# Reshaping a minibinder's interface with HupF

The starting design is a 94-residue minibinder whose three helices lie against strands and loops of the hydrogenase assembly protein HupF from Actinomycetes (possibly a single domain of it).

Target sequence: MCLGIPARVLSVGVDHPDLASVDMVGATRNINVGLLDEGESVRVGDWILVHMGFALQKMTEQEAIDAIDALSAERTALSDWEPT

Starting binder: SREERERKRLIRELEDLLDKMEDIVDRNFGREEFRESKRRIIEHIRRTRRYIRRANIPELKRLLRTLKRLLKKLERKYGRDDRRDRRDRRDRRD

Structure prediction before any mutation:
């Protein structure tokens, strides 16, 4: 099971410096960004890879697009496989 | 069998990592601003505990690598060893 989900940063540090609000495949969520290294500060509009509620690394936009496309294809394949 | 013993070993190691992660989360994210984030992280941990019971060996190994990376980052930022040593008085049973 893949555990990383791409998310786009909507806001950073409103309630706490370690928290960001993100768009995670259409859902708005609060994500802990405090585990990113000091040289990897997130900004609004950045893409991040999220595992278990934590941002582990920044992504390029192309990496995020590719990951989202792979998630969509996986969901479609699961629908075709979904027996009664 | 050898595969069954390896699988059990991987599951035990993963549960230990999840226990350590949950401890760090419980001790560090009790403030109100973390309430929603903490709740979701704990839910992810619970789902992961169920997942490892059914996962095959390749899946367990991938998860183990991911959780080790995540736990290392958590321990570096939030859960340093001196916090457990300094909290020895918290476990009065010892």
């Amino acid at each position: 099971m893949c555990l990383g989900i791409p998310a786009r940063v909507l806001s950073v540090g409103v309630d706490h410096p370690d928290l960001a609000s993100v768009d995670m495949v259409g859902a708005t969520r609060n994500i802990n960004v405090g585990l990113l290294d000091e040289g990897e500060s997130v900004r609004v509009g950045d893409w991040i890879l999220v595992h278990m509620g934590f941002a582990l690394q920044k992504m390029t936009e192309q990496e995020a697009i590719d990951a989202i496309d792979a998630l969509s294809a996986e969901r479609t394949a699961l629908s075709d496989w979904e027996p009664t | 069998s050898r595969e069954e013993r390896e699988r059990k070993r991987l599951i035990r190691e993963l549960e230990d990592l999840l226990d350590k992660m949950e401890d760090i989360v419980d001790r560090n994210f009790g403030r109100e601003e973390f309430r929603e984030s903490k709740r979701r992280i704990i839910e992810h941990i619970r789902r992961t505990r169920r997942y490892i019971r059914r996962a095959n060996i390749p899946e367990l190994k991938r998860l183990l690598r991911t959780l080790k990376r995540l736990l290392k980052k958590l321990e570096r930022k939030y859960g340093r060893d001196d916090r457990r040593d300094r909290r020895d008085r918290r476990d009065r049973r010892d």

All structures and outcomes here are computed, and none has been confirmed by experiment.

Binder M21, H44, I45 and L70 gather around the target's M52, while binder F29, I41, L70 and L74 meet its F54. Helix 3 also runs past target H51, Q57 and L35, and the beginning of helix 2 rests by target H16, D18 and L19. Each trial modifies the parent sequence, meaning the best design so far, and every replacement is in the binder.

## Trial 1: R31M

R31 sits in a binder loop and has no steady contact with HupF. The binder bearing R31M is predicted to engage the target about as tightly as the parent sequence does. Methionine finds no partner either, and the replacement is not kept.

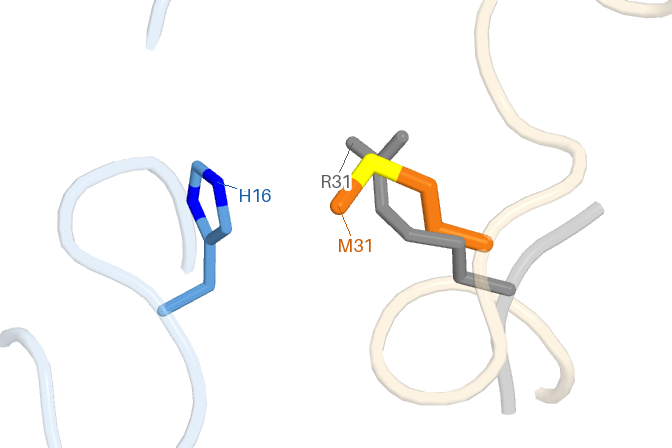
R31M near target H16, with the old side chain gray, the new one orange and the target's residues blue. Only one of the repeated predictions is pictured each time, with dashes for its possible hydrogen bonds; the discussion ignores those that don't recur across predictions.

## Trial 2: R31V

The same loop arginine becomes a short, branched valine. On this prediction, R31V would make binding essentially no different. Valine also stays clear of the target, while binder Y78 loses its contacts with target D18 and L35, which suggests they are dispensable. R31 stays.

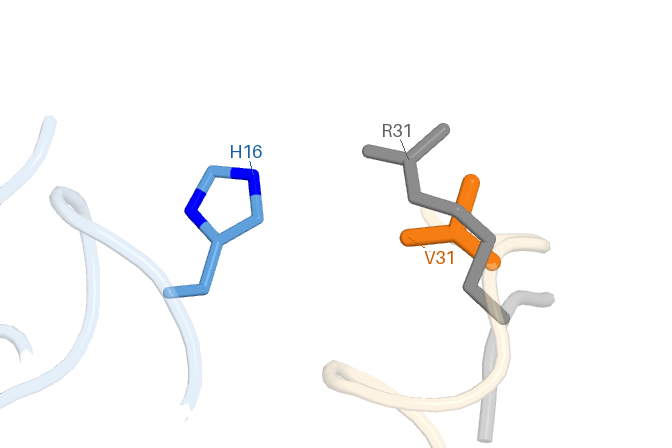
R31V, shown with target H16.

## Trial 3: R76A

R76, on helix 3, forms a salt bridge with target D37. With R76A, predicted binding holds steady. The bridge disappears, and binder Y51 and L63 pick up target C2. Either the charge pair contributes little or the new packing offsets its loss. The parent sequence is unchanged.

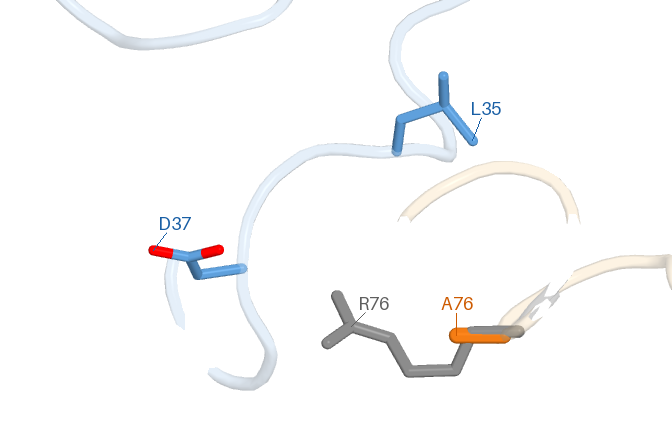
R76A beside target L35 and D37.

## Trial 4: F34A, L63F and K73V

F34 on helix 2 lies against target H16, D18 and L19. On helix 3, L63 grazes target L3 and K73 rests on target L35. The binder bearing all three replacements is predicted to engage HupF far less tightly than the parent sequence, and is dropped. It cannot be placed reliably on the target, so no single replacement can be blamed.

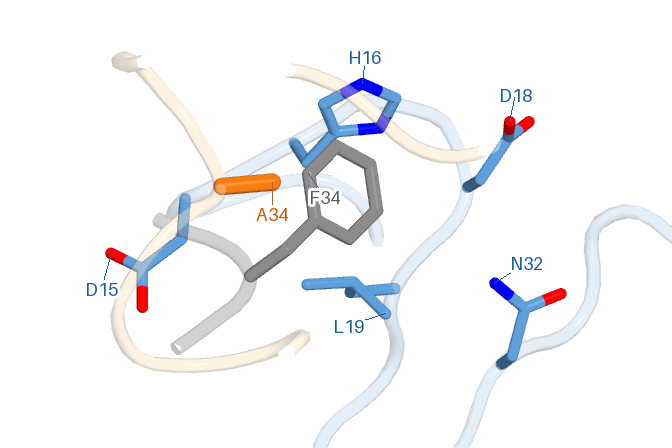
F34A among target D15, H16, D18, L19 and N32.

## Trial 5: L18Y

L18, on helix 1, only brushes target M52. On this prediction, L18Y would make binding much weaker. The tyrosine and binder L67 now both reach M52, but binder L70 loses it. The bulky ring may disturb the fit around that methionine, so that a new contact displaces a more useful one. Leucine stays.

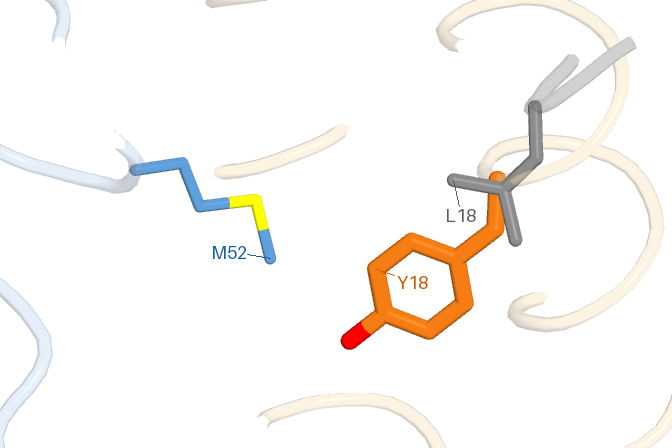
L18Y next to target M52.

## Trial 6: F29H

F29 reaches from a binder loop onto target F54. With F29H, modelled binding holds about level. Histidine lets go of F54 and binder F34 leaves its patch, while binder E32 and E33 make new contacts with target H16. This rearrangement may compensate for the lost packing, but it is not carried forward.

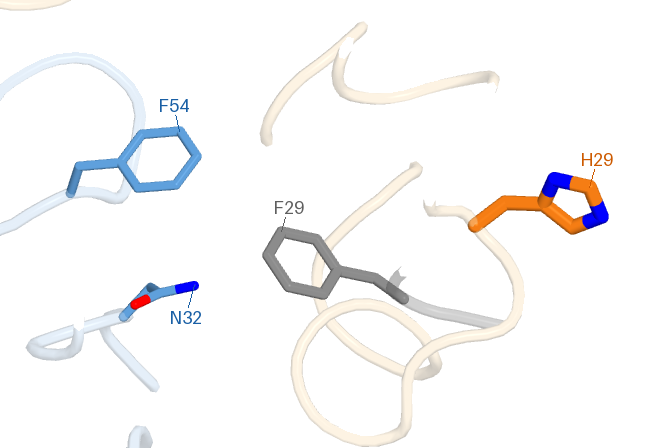
F29H with target N32 and F54.

## Trial 7: H44N

H44, on helix 2, leans on target M52. The binder bearing H44N is expected to hold the target about as tightly as the parent sequence does. Asparagine still touches M52, so the ring seems unnecessary for this contact. H44 is retained.

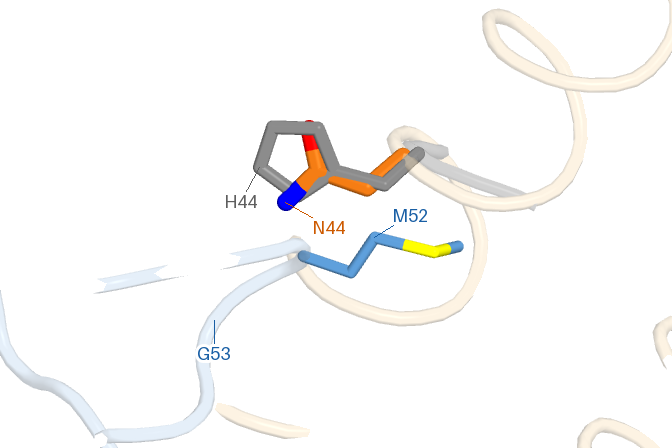
H44N by target M52 and G53.

## Trial 8: F34L

Leucine replaces the helix 2 phenylalanine that covers target H16, D18 and L19. On this prediction, F34L would make binding stronger. Leucine keeps H16 and L19 but gives up D18, and binder Y78 releases target D18 and L35. A smaller hydrophobic side chain may fit this patch without crowding the charged aspartate. F34L joins the parent sequence.

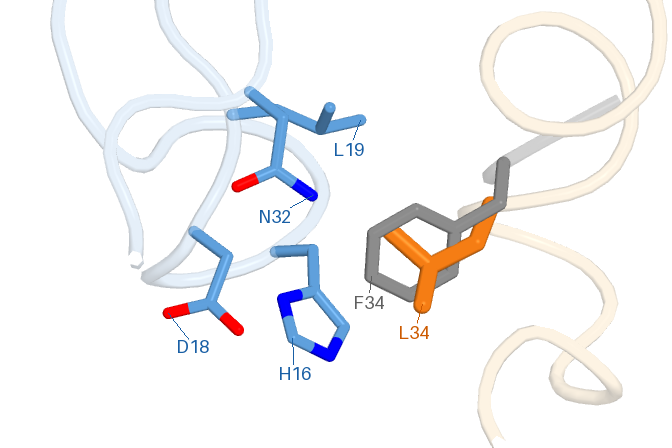
F34L against target H16, D18, L19 and N32.

## Trial 9: E33G, T66L and L67S

Binder loop residue E33 touches target D15 and H16. On helix 3, T66 meets target H51 and L67 just reaches target M52. With E33G, T66L and L67S, predicted binding improves, and all three enter the parent sequence.

L66 now spans target L3 and H51, S67 hydrogen-bonds to that histidine, and G33 skims target H16 and L19. Binder L18, L63 and R69 settle onto target M52, L3 and L56 respectively, although R69 loses a hydrogen bond to the target backbone and binder R76 loses its salt bridge. Closer packing around H51 could help, as could removing an acid near target D15, but the trial does not separate these effects.

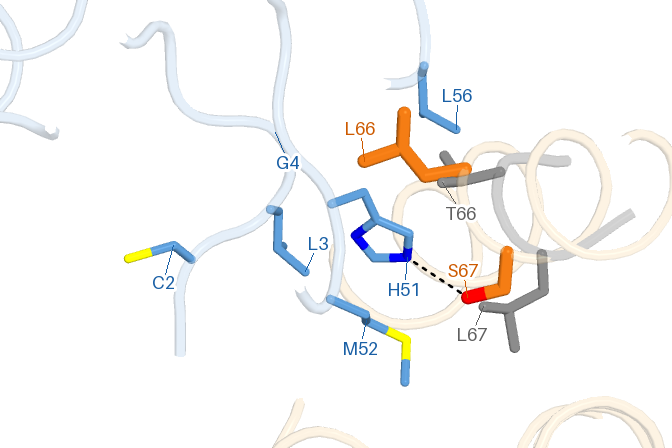
T66L and L67S facing target C2, L3, G4, H51, M52 and L56.

## Trial 10: F29Q

Polar glutamine replaces the loop phenylalanine resting on target F54. The binder bearing F29Q is predicted to engage the target less tightly than the parent sequence does, so F29 stays. Glutamine makes no lasting contact, and binder L34 moves from target H16 and L19 to F54. Lost hydrophobic cover is a plausible cause. Histidine was tolerated here, but in an earlier parent sequence where neighbouring residues may have compensated.

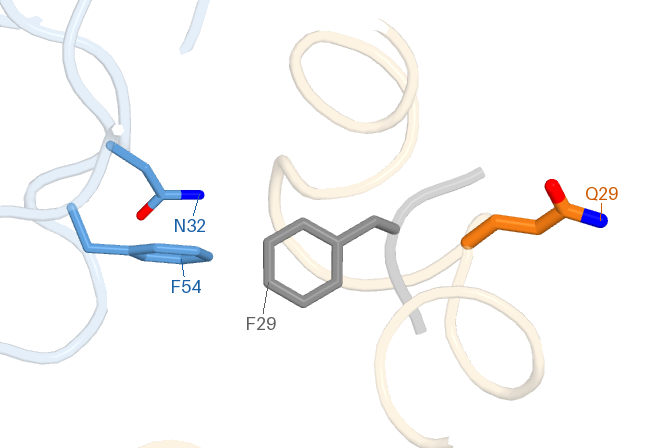
F29Q near target N32 and F54.

## Trial 11: L70F

L70 sits centrally on helix 3, touching target H51, M52, F54 and L56. On this prediction, L70F would make binding far weaker. No dependable bound arrangement emerges, so the new contacts are unknown. Leucine probably fills a space too snug for an aromatic ring, and it stays.

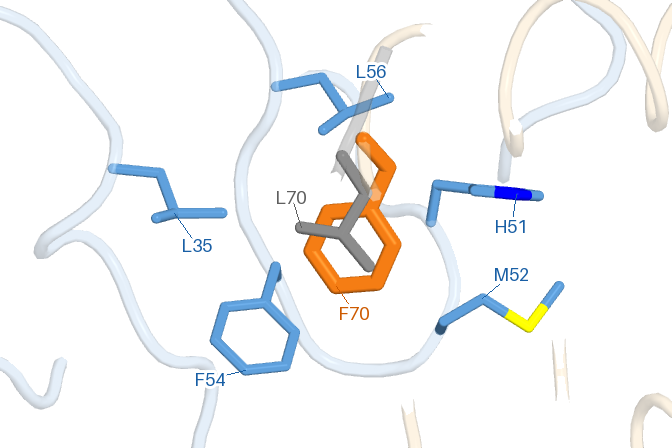
L70F amid target L35, H51, M52, F54 and L56.

## Trial 12: L63P

L63, on helix 3, rests against target L3. With L63P, computed binding is about unchanged, and proline keeps that contact. Proline often disrupts helices, but may be tolerated because it comes early in this one. It is not adopted.

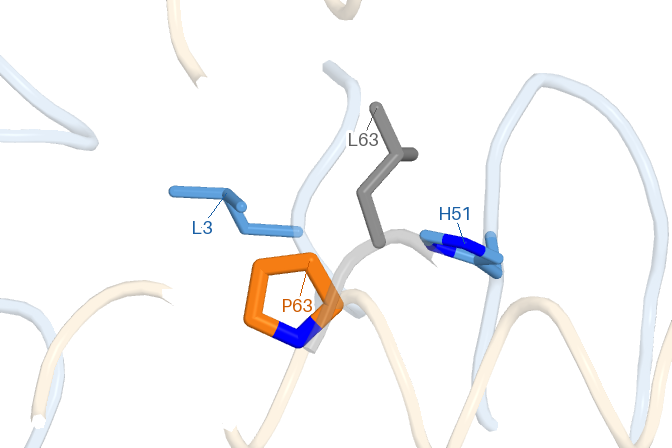
L63P beside target L3 and H51.

## Trial 13: L18I, R47L and L66K

Binder L18 touches target M52, R47 on helix 2 has no regular target partner, and L66 covers target L3 and H51. The binder bearing these replacements is predicted to engage HupF much less tightly than the parent sequence, and is set aside.

I18 hardly reaches M52, L47 stays off the interface, and K66 keeps H51 while trading target L3 for L56. A charge beside hydrophobic residues and looser packing on the methionine are both plausible costs, though neither is isolated.

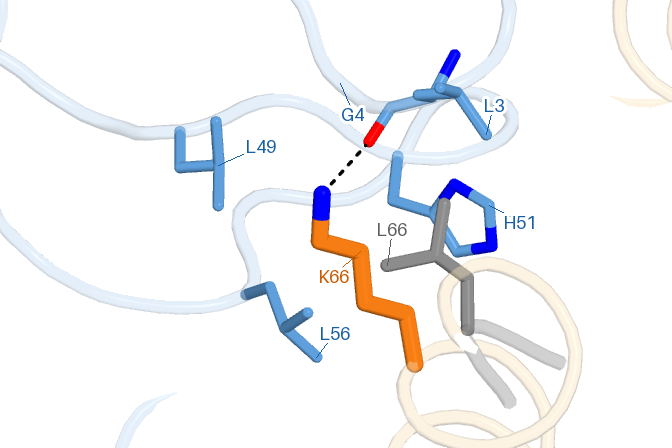
L66K with target L3, G4, L49, H51 and L56.

## Trial 14: L66M

Methionine replaces the leucine lying across target L3 and H51. On this prediction, L66M would leave binding much the same. M66 touches target L49, H51 and L56, apparently exchanging one set of hydrophobic contacts for a comparable one. The parent sequence keeps leucine.

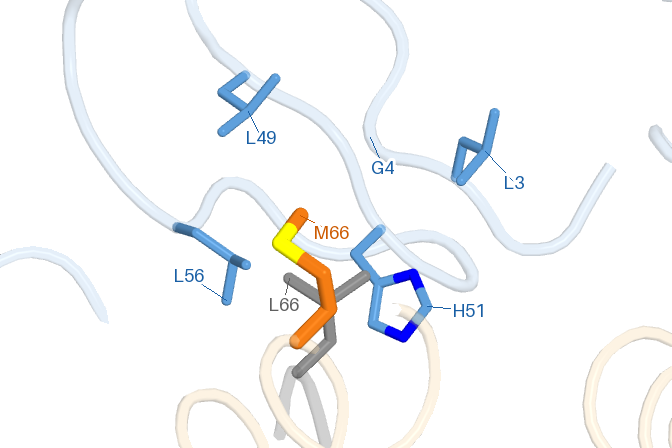
L66M among target L3, G4, L49, H51 and L56.

## Trial 15: K73W

K73 on helix 3 stretches along target L35 and L56 and hydrogen-bonds to the latter's backbone. With K73W, predicted binding weakens sharply, and the binder's placement becomes uncertain. Lysine offers a slim hydrocarbon stem with a polar tip, a combination that a broad, rigid tryptophan probably cannot mimic. K73 remains.

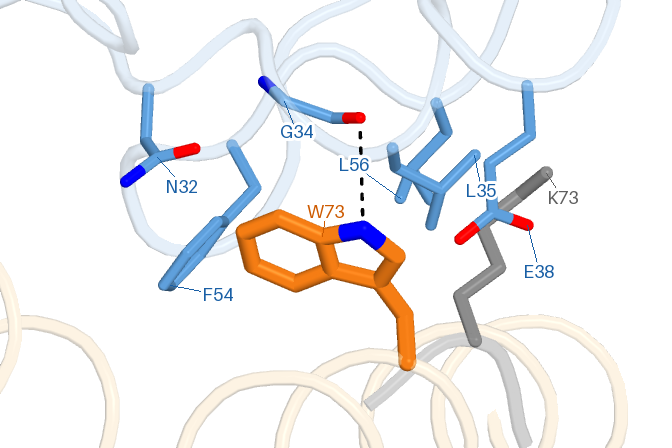
K73W by target N32, G34, L35, E38, F54 and L56.

## Trial 16: F29H, L66R and S67D

Binder F29 meets target F54, L66 covers target L3 and H51, and S67 hydrogen-bonds to that histidine. The binder bearing this trio is predicted to engage the target far less tightly than the parent sequence, and is discarded. There is no trustworthy complex to inspect. New charges in a largely hydrophobic patch are a reasonable suspect, but F29H could also contribute.

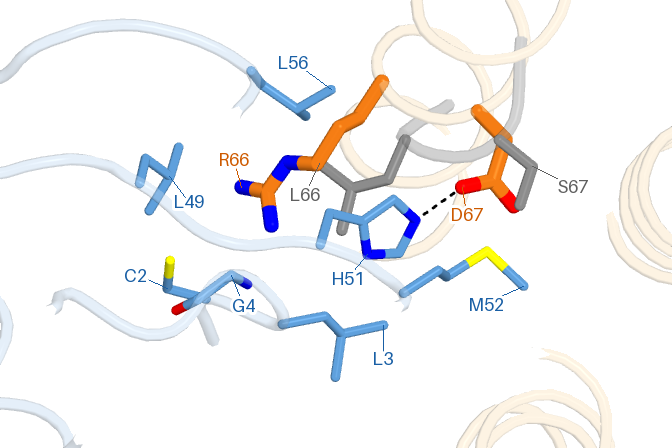
L66R and S67D opposite target C2, L3, G4, L49, H51, M52 and L56.

## Trial 17: L18F, L34T and L70I

Three binder leucines change: L18 on target M52, L34 on target H16 and L19, and L70 on target H51, M52, F54 and L56. On this prediction, the combination would make binding weaker. F18 retains M52, which binder T48 also reaches, but T34 loses L19 and I70 loses M52. Binder K73 also loses its hydrogen bond. Any of these losses might matter, and all three leucines stay.

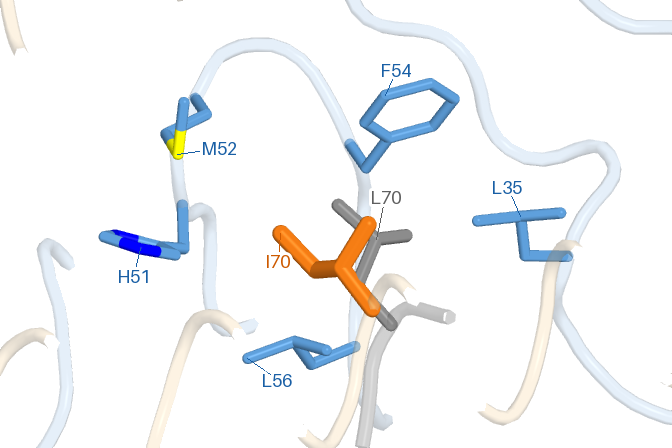
L70I with target L35, H51, M52, F54 and L56.

## Trial 18: F29L

Leucine takes the place of the loop phenylalanine on target F54. With F29L, predicted binding holds steady. Leucine preserves the contact, binder V25 and T48 reach target F54 and M52 respectively, and binder R62 forms a salt bridge with target E74. An aromatic ring seems optional here, though the parent sequence keeps F29.

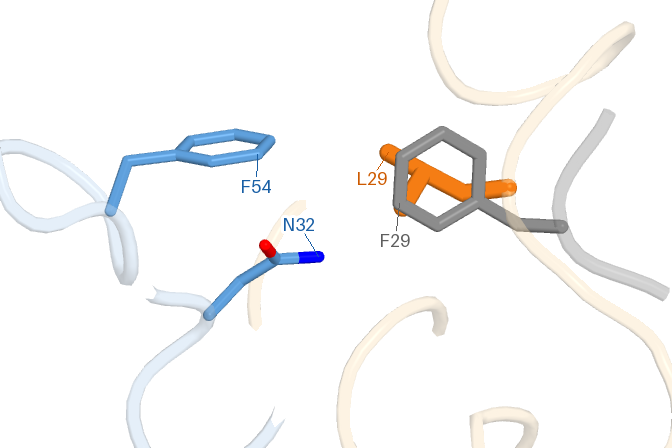
F29L alongside target N32 and F54.

## Trial 19: F29V, I41M and I45M

Binder F29 and helix 2 residue I41 both touch target F54, while I45, a turn further along, touches target M52. The binder bearing these replacements is predicted to engage the target less tightly than the parent sequence, and is not kept.

Both methionines preserve the old contacts, and M41 adds target G53. V29 leaves F54 and only grazes target N32, while binder R69 and K73 each lose an interaction with target L56. Valine may be too short, but its effect cannot be separated from that of the methionines.

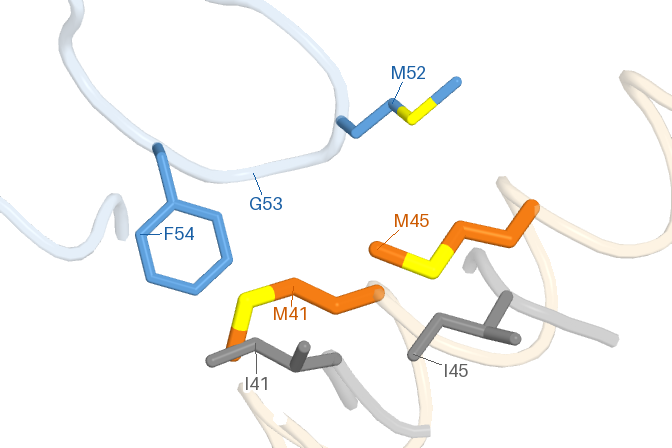
I41M and I45M around target M52, G53 and F54.

## The resulting design

The best design overall comes from trial 9. It carries E33G, F34L, T66L and L67S, is predicted to bind better than the start, and has a confidently modelled interface.

Final binder: SREERERKRLIRELEDLLDKMEDIVDRNFGREGLRESKRRIIEHIRRTRRYIRRANIPELKRLLRLSKRLLKKLERKYGRDDRRDRRDRRDRRD

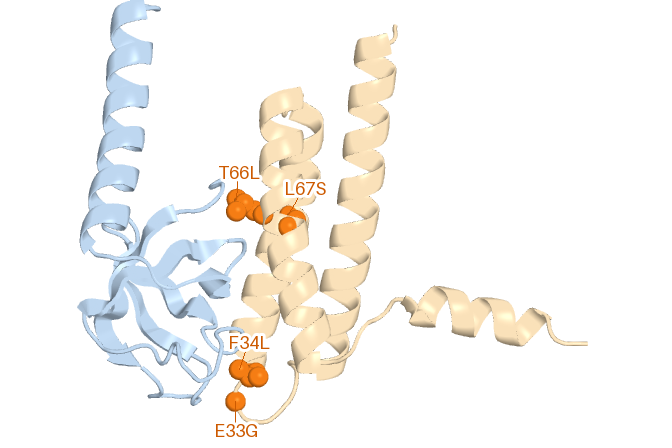
The final complex, with the target pale blue, the binder pale orange and the side chains that differ from the start as orange spheres.

## What HupF wants from a binder

The predictions favor closely fitted hydrophobic packing around target M52 and F54, supplied by binder L18, M21, F29, I41, I45, L70 and L74. Leucine is the preferred residue among those tried at binder positions 18, 34 and 70, while position 29 accepts phenylalanine or leucine about equally.

Near target H51, they favor leucine or methionine at binder position 66 with a hydrogen-bonding serine at 67, although the gain there came together with G33. The binder's K73 and K77 both lie on target L35 and reach backbone groups, and K77 also pairs with target D18. Binder positions 31, 44, 63 and 76 tolerate the replacements tried.

The clearest things to avoid are large rings at binder positions 18, 70 and 73, and glutamine at 29. Charges at 66 and 67 and small side chains at 34 also look unfavorable, but that evidence comes only from combined replacements.